Client: What is the target?

Consultant: It is a DUF3558 domain-containing protein from an unclassified Nocardia, possibly just one domain of it. The site spans several strands and their neighboring loops.

Client: The target sequence is: MALLTAATLLSGCGNDSGNSHDSARIIDTGNSGGTIVDPSLTESVARDRLNANLLDSLQGLPPSVGYSIMSDNQYLGTMHTPSLRVPCDDDGQHGSGSVLQVSYWVVGVPAGQNAQYFEQIRNAWTARGWTVQKDADDHWAPVHTPDGYVLVLQYAPSQDQSLSVTAGSPCFPKAAASTAVPQPTEIKRP

The starting nanobody is: QVQLVESGGGLVQPGGSLRLSCVASGFTISLNVMNWFRQAPGKEREFVAGVFSQINLTYYADSVKGRFTVSRDDAKNTVYLQMNSLKPEDTGVYYCKRLSIRREYSLWGQGTQVTVSS

Co-folded model of the target and the binder:
Amino acid sequence: MALLTAATLLSGCGNDSGNSHDSARIIDTGNSGGTIVDPSLTESVARDRLNANLLDSLQGLPPSVGYSIMSDNQYLGTMHTPSLRVPCDDDGQHGSGSVLQVSYWVVGVPAGQNAQYFEQIRNAWTARGWTVQKDADDHWAPVHTPDGYVLVLQYAPSQDQSLSVTAGSPCFPKAAASTAVPQPTEIKRP
Amino acid sequence: QVQLVESGGGLVQPGGSLRLSCVASGFTISLNVMNWFRQAPGKEREFVAGVFSQINLTYYADSVKGRFTVSRDDAKNTVYLQMNSLKPEDTGVYYCKRLSIRREYSLWGQGTQVTVSS
């Protein structure tokens, strides 16, 4: 008698069917929704973890490499507000949480070598087992840490050539915000 | 609904100018990194220009620096690409891309065709 064949539907299979770079993983299904607030996370804890992750991200790099609000390139500006609290959702709706976001210049790179160091830093982060986002390219390389933080390496290929890192926390409730602890002006190994 | 819509493409002669627009819906462009990419037939998408307002940075591929200018109008939630001194090599589909630090994915627009031909 006829056998019924169960067809396994493989819907979506992850991503990157070689088209739109909408490589949106099915982690946060694509649009402004889906941000999960960690009710136990505070801004103070997020800042501590974010700074620890930034320091850890220097492992395996040349000893001179660090992060600073002051660029080695005198033509780039100082990051006077290196940290921001931004909405977790894309449109800033009330009642969502906040993420802590901090930015620094990458410093201690020999003049003219920022493009090479972009690749070297990205490779070092991958070697640590941090997951590189699939749509990363030669200018924008986000990685995800095991504890849910994001570090983004960005290279701006202009005649001033800049290399920067921006780190983002998981989402914490707005009620858990704090301004008591300032962001350091630099993160360097001892 | 989160989306990006590019417009302003067209056919132009070498040496001409075009201004592309990228209108964002469902998110605030000034809280995101916004890039322009282009894709010529048979080639991979390539970076063109970008703006990271939170650190006061605009930046360009070497092939377009001095000819292209990226800007934004926050009131219209729109990013622009002013393209001057266009060359046949600038022909392609131009895409706007949002790069989000808060999400594990990027968002692309549908693209707008730019053709530089005599």

Consultant: All structures and binding outcomes here are computed rather than measured. Numbering runs sequentially along each chain, without an antibody scheme. Changes are always in the nanobody, and the starting design is our initial reference.

Client: What about Q54M/Y59E/L99K? Q54 hydrogen-bonds to target Q101 and touches L84, Y59 bonds to target Q154 and touches A156, and L99 rests on target W140.

Consultant: It ranks about the same, so the reference stays. In a shifted pose, M54 keeps its packing without the hydrogen bond, E59 bonds to target S158 instead, and K99 still lies against W140. Gains and losses may cancel.

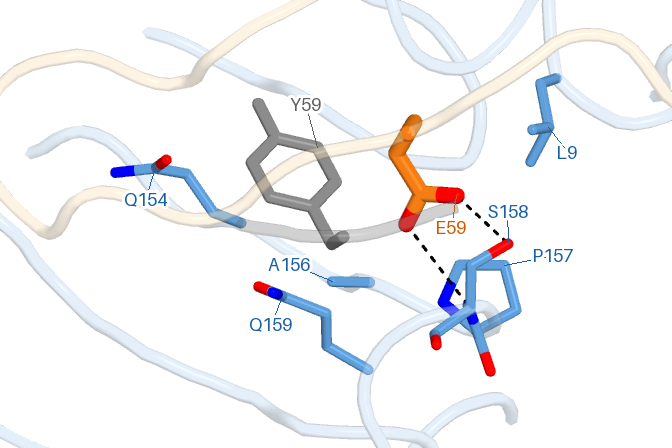
Y59E near target Q154, A156 and S158, with the old side chain gray, the new one orange and target residues blue. These views use one predicted model apiece and draw its polar contacts as dashes; the text goes by what most predictions agree on, which may be fewer bonds.

Client: And Q54I/R103G? Besides Q54's contacts, this involves R103's salt bridge to target D90 and hydrogen bond to the C88 backbone.

Consultant: Computed binding goes down sharply, and no reliable pose emerges. Both changes remove polar contacts, but neither can be blamed individually.

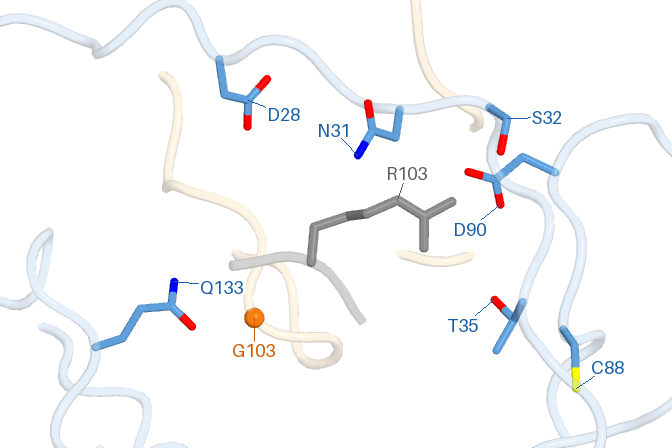
R103G near target C88, D90 and Q133.

Client: How does G26T/S106D fare? G26 grazes target D90 and D91, while S106 hydrogen-bonds to target D135.

Consultant: It scores far below the reference, with its placement uncertain. Aspartate beside D135 plausibly brings charge repulsion, though threonine could also strain CDR1.

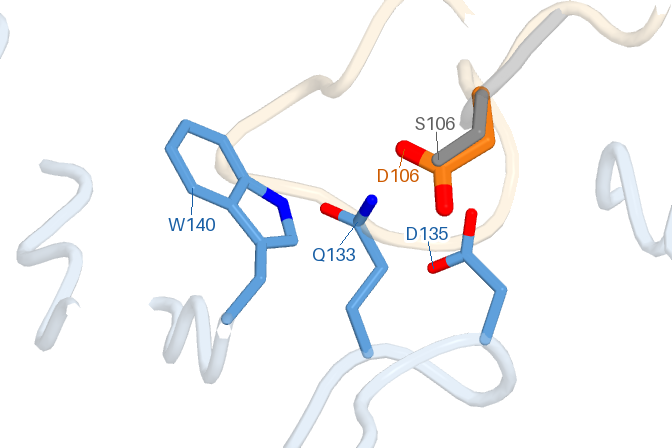
S106D overlaid on the reference pose, near target Q133, D135 and W140.

Client: Take F52N/I101V/Y105S. F52 touches target T166, I101 sits among target Q101, W140, V152 and T166, and Y105 contacts target A24.

Consultant: This mutant ranks better and becomes the reference. N52 gains a hydrogen bond to target Q154, V101 keeps the packing except against W140, and S105 only brushes the target. An amide suits the polar Q154, but the three changes share the credit.

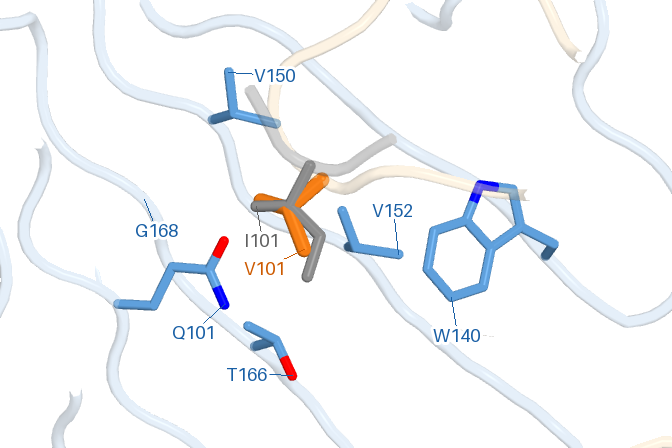
I101V among target Q101, W140, V152 and T166.

Client: What happens with L31G/I55F/L57G? I55 nestles against target M79 and W105. L31 lightly touches target V86 and P87, and L57 skims the surface around W105.

Consultant: Computed binding drops steeply. F55 keeps both partners and adds target S164, and G31's backbone bonds to target Q101, but G57 has no lasting contact. Two new glycines may loosen the loops, or the ring may fit poorly.

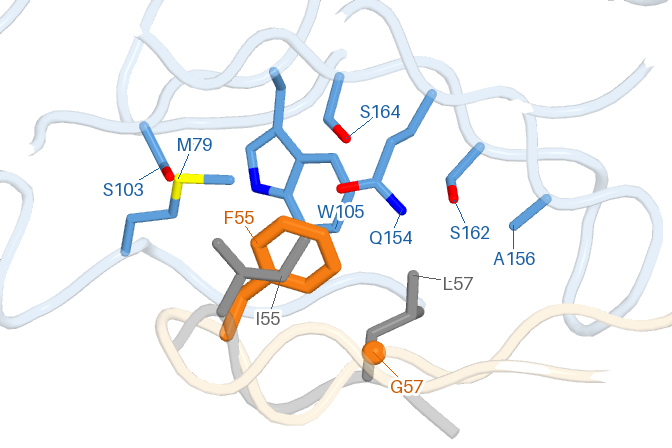
I55F/L57G near target M79, W105 and S164.

Client: And V33Q/R103H? V33 leans on target W140. R103 now touches target G30 and hydrogen-bonds to C88 and Q133.

Consultant: It ranks far worse. The pose moves, H103 bonds to target D90 instead, Q33 hardly reaches W140, and nanobody V101 leaves T166. Weaker nonpolar packing is a possible cause.

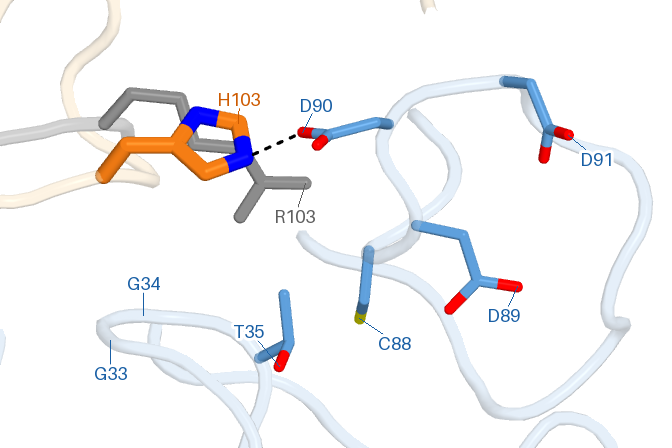
R103H near target C88, D90 and D91.

Client: Consider I55G/Y59L. I55 covers target M79 and W105, and Y59 bonds to target Q154 while touching A156.

Consultant: The mutant scores far below the reference and has no dependable pose. Glycine leaves nothing to cover that hydrophobic patch, and leucine cannot replace the hydroxyl's bond, so either could contribute.

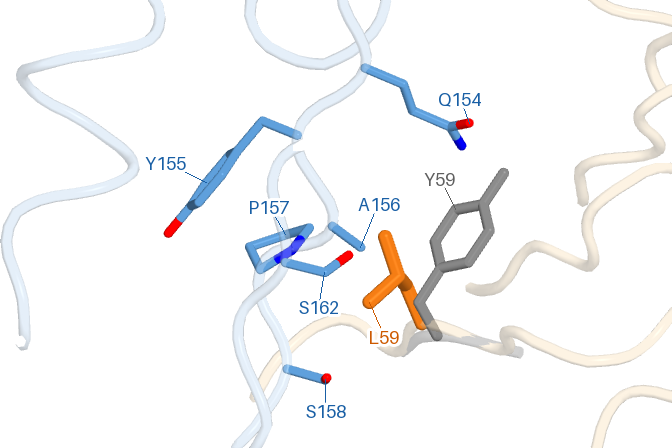
Y59L overlaid on the reference pose, near target Q154, A156 and S158.

Client: What about Q54D/L99Y/E104D? Q54 touches target L84, L99 meets target W140, and E104 lies against target Q133, bonding through its backbone.

Consultant: Computed binding goes down heavily. With no trustworthy pose, I can only suggest that a charge near L84 or a bulky ring against W140 is unwelcome.

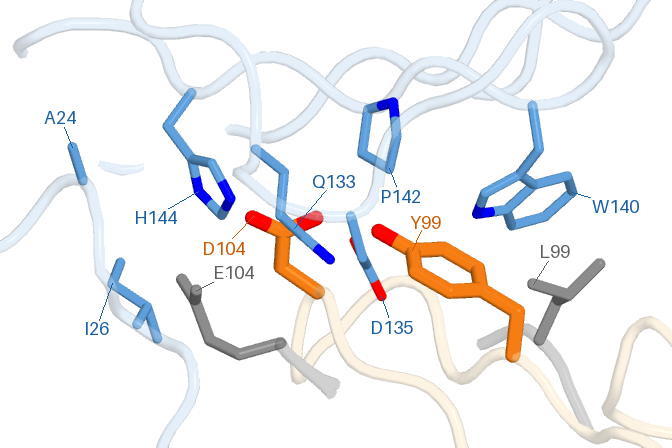
E104D/L99Y overlaid on the reference pose, near target Q133, W140 and H144.

Client: How about I55Y/L99F, at the contacts with target M79, W105 and W140?

Consultant: That ranks far worse, without a convincing pose. Aromatic rings can pair with tryptophan, but these may be too large for the spaces the aliphatic side chains fill.

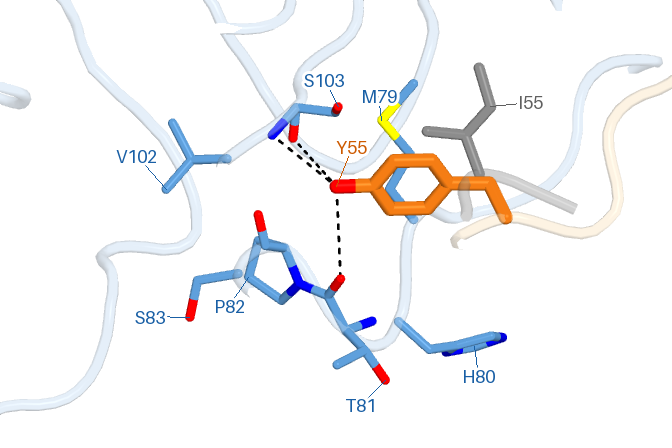
I55Y near target M79, P82 and S103.

Client: And R103G/E104A? R103 contacts target G30, C88 and Q133, while E104 has its packing and backbone bond with Q133.

Consultant: Computed binding goes up, making this the new reference. G103 touches the target only faintly, and A104 keeps the backbone bond. As the pose shifts, nanobody V101 trades target V152 for W140. Smaller side chains may let CDR3 settle differently. R103G also appeared in a losing mutant, so its effect seems to depend on the surrounding sequence.

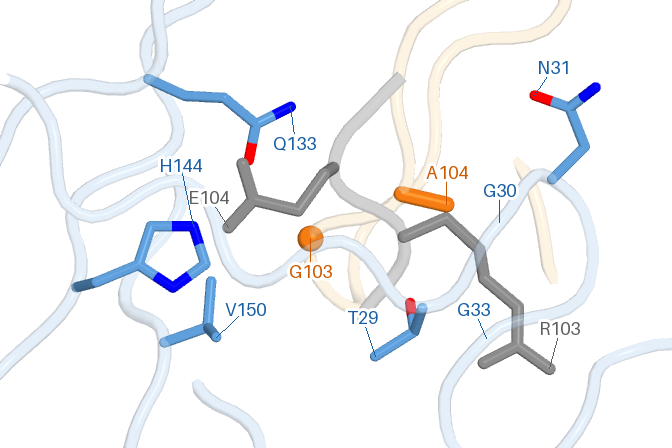
E104A/R103G near target G30, Q133 and H144.

Client: What does Q54L/R98G/S100F do? Q54 now hydrogen-bonds to target Q101 and S103, R98 forms a salt bridge with target D90, and S100 grazes target W140 and V152.

Consultant: It scores far below the reference. L54 loses both hydrogen bonds, G98 loses the salt bridge, and F100 gains little. The pose shifts and A104's backbone bond disappears too. Those polar losses probably account for the drop.

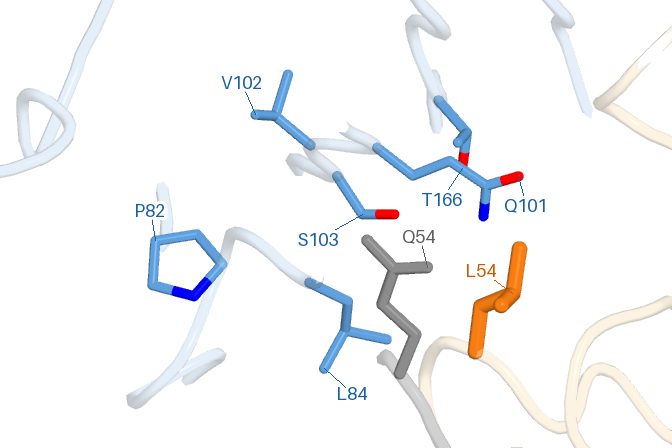
Q54L near target L84, Q101 and S103.

Client: Take T28N/I55L/Y59H. T28 shares a backbone hydrogen bond with target D90, I55 sits on target M79 and W105, and Y59 bonds to target Q154.

Consultant: Computed binding falls a long way. L55 keeps its partners, but N28 loses the backbone bond and H59 bonds to target S158 instead. In the altered pose, nanobody N52 lets go of Q154, while V33 and V101 leave W140. Disturbing several anchors together likely outweighs the new bonds elsewhere.

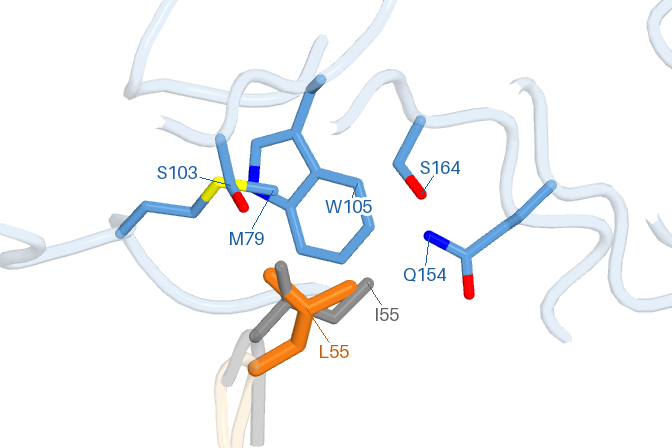
I55L near target M79, W105 and Q154.

Client: And R98L/A104H? R98 pairs with target D90, and A104's backbone bonds to target Q133.

Consultant: It ranks worse. The pose shifts and L98 makes no stable contact. H104 keeps the backbone bond and adds a hydrogen bond to D90, which apparently does not make up for the lost charge pair.

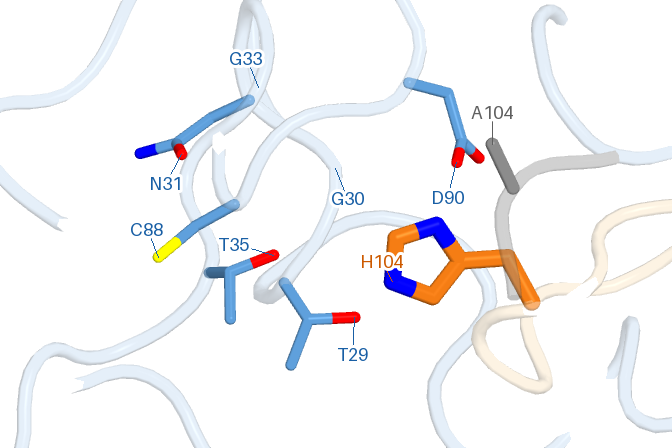
A104H near target N31, C88 and D90.

Client: What about F27N/L31Y/V33S? F27 lies against target D90, L31 brushes target V86 and P87, and V33 touches target W140.

Consultant: This mutant scores far below the reference. N27 still meets D90, Y31 packs more closely, and S33 bonds to target Q154. However, the pose moves and both positions 33 and 101 lose W140, suggesting that covering this tryptophan matters more than the added contacts.

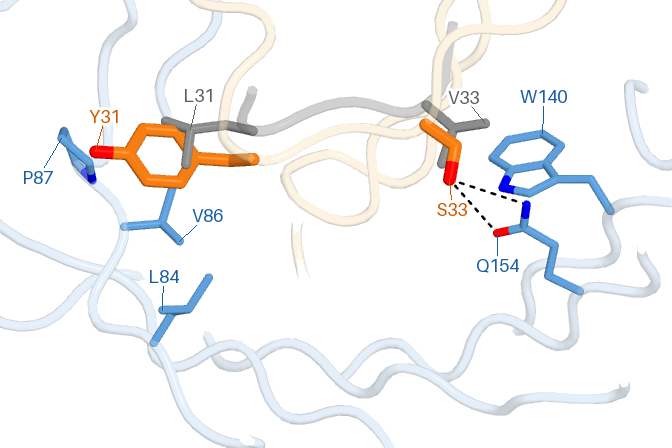
L31Y/V33S near target V86, P87, W140 and Q154.

Client: And Q54I/G103S/A104V? Q54 bonds to target Q101 and S103, G103 skims the target around H144, and A104's backbone bonds to target Q133.

Consultant: Computed binding goes down. In a shifted pose, I54 loses the hydrogen bonds, the new serine finds no steady partner, and V104 keeps the backbone bond. The missing glutamine bonds or added CDR3 bulk could be responsible.

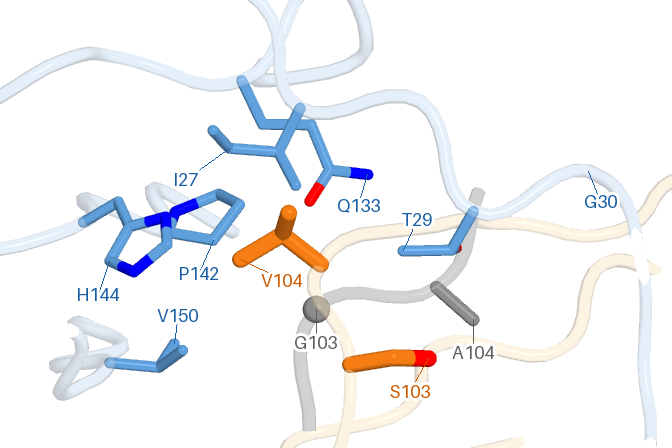
A104V/G103S near target Q133, H144 and V150.

Client: Which design is best overall?

Consultant: The one carrying F52N/I101V/R103G/E104A/Y105S. It ranks far better than the start, with a confidently predicted interface.

Its sequence is: QVQLVESGGGLVQPGGSLRLSCVASGFTISLNVMNWFRQAPGKEREFVAGVNSQINLTYYADSVKGRFTVSRDDAKNTVYLQMNSLKPEDTGVYYCKRLSVRGASSLWGQGTQVTVSS

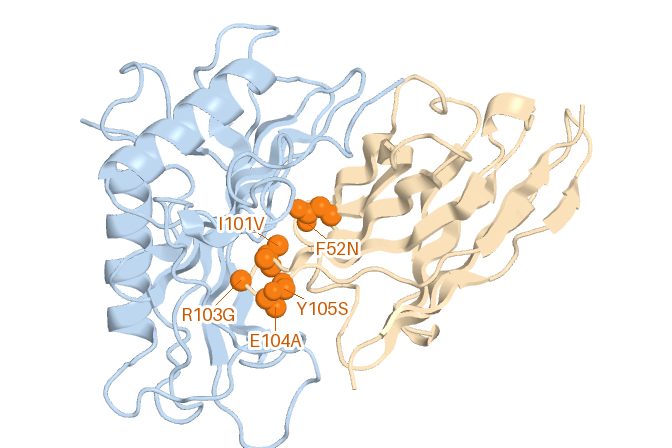
The final complex, with the target pale blue, the nanobody pale orange and side chains that differ from the start as orange spheres.

Client: So what does this target want from a binder?

Consultant: The predictions favor moderately sized nonpolar side chains at the hydrophobic patches: nanobody V33, L99 and V101 on target W140, and I55 with L57 around target W105. Target D90 is met by the positive charges of R98 and R102, plus F27 and T28's backbone.

They also favor hydrogen-bonding side chains: nanobody N52 and Y59 for target Q154, Q54 for target Q101 and S103, and S106 for target D135. Small residues suit nanobody positions 103 to 105, with 104 bonding to target Q133 through its backbone.

They disfavor aromatics at 55 and 99, polar replacements at 33, aspartate at 106 and removing R98. Positions 54, 59 and 99 allow some variation, since Q54M/Y59E/L99K ranks level with the start. Every mutant combines changes, so each single-position preference remains an inference.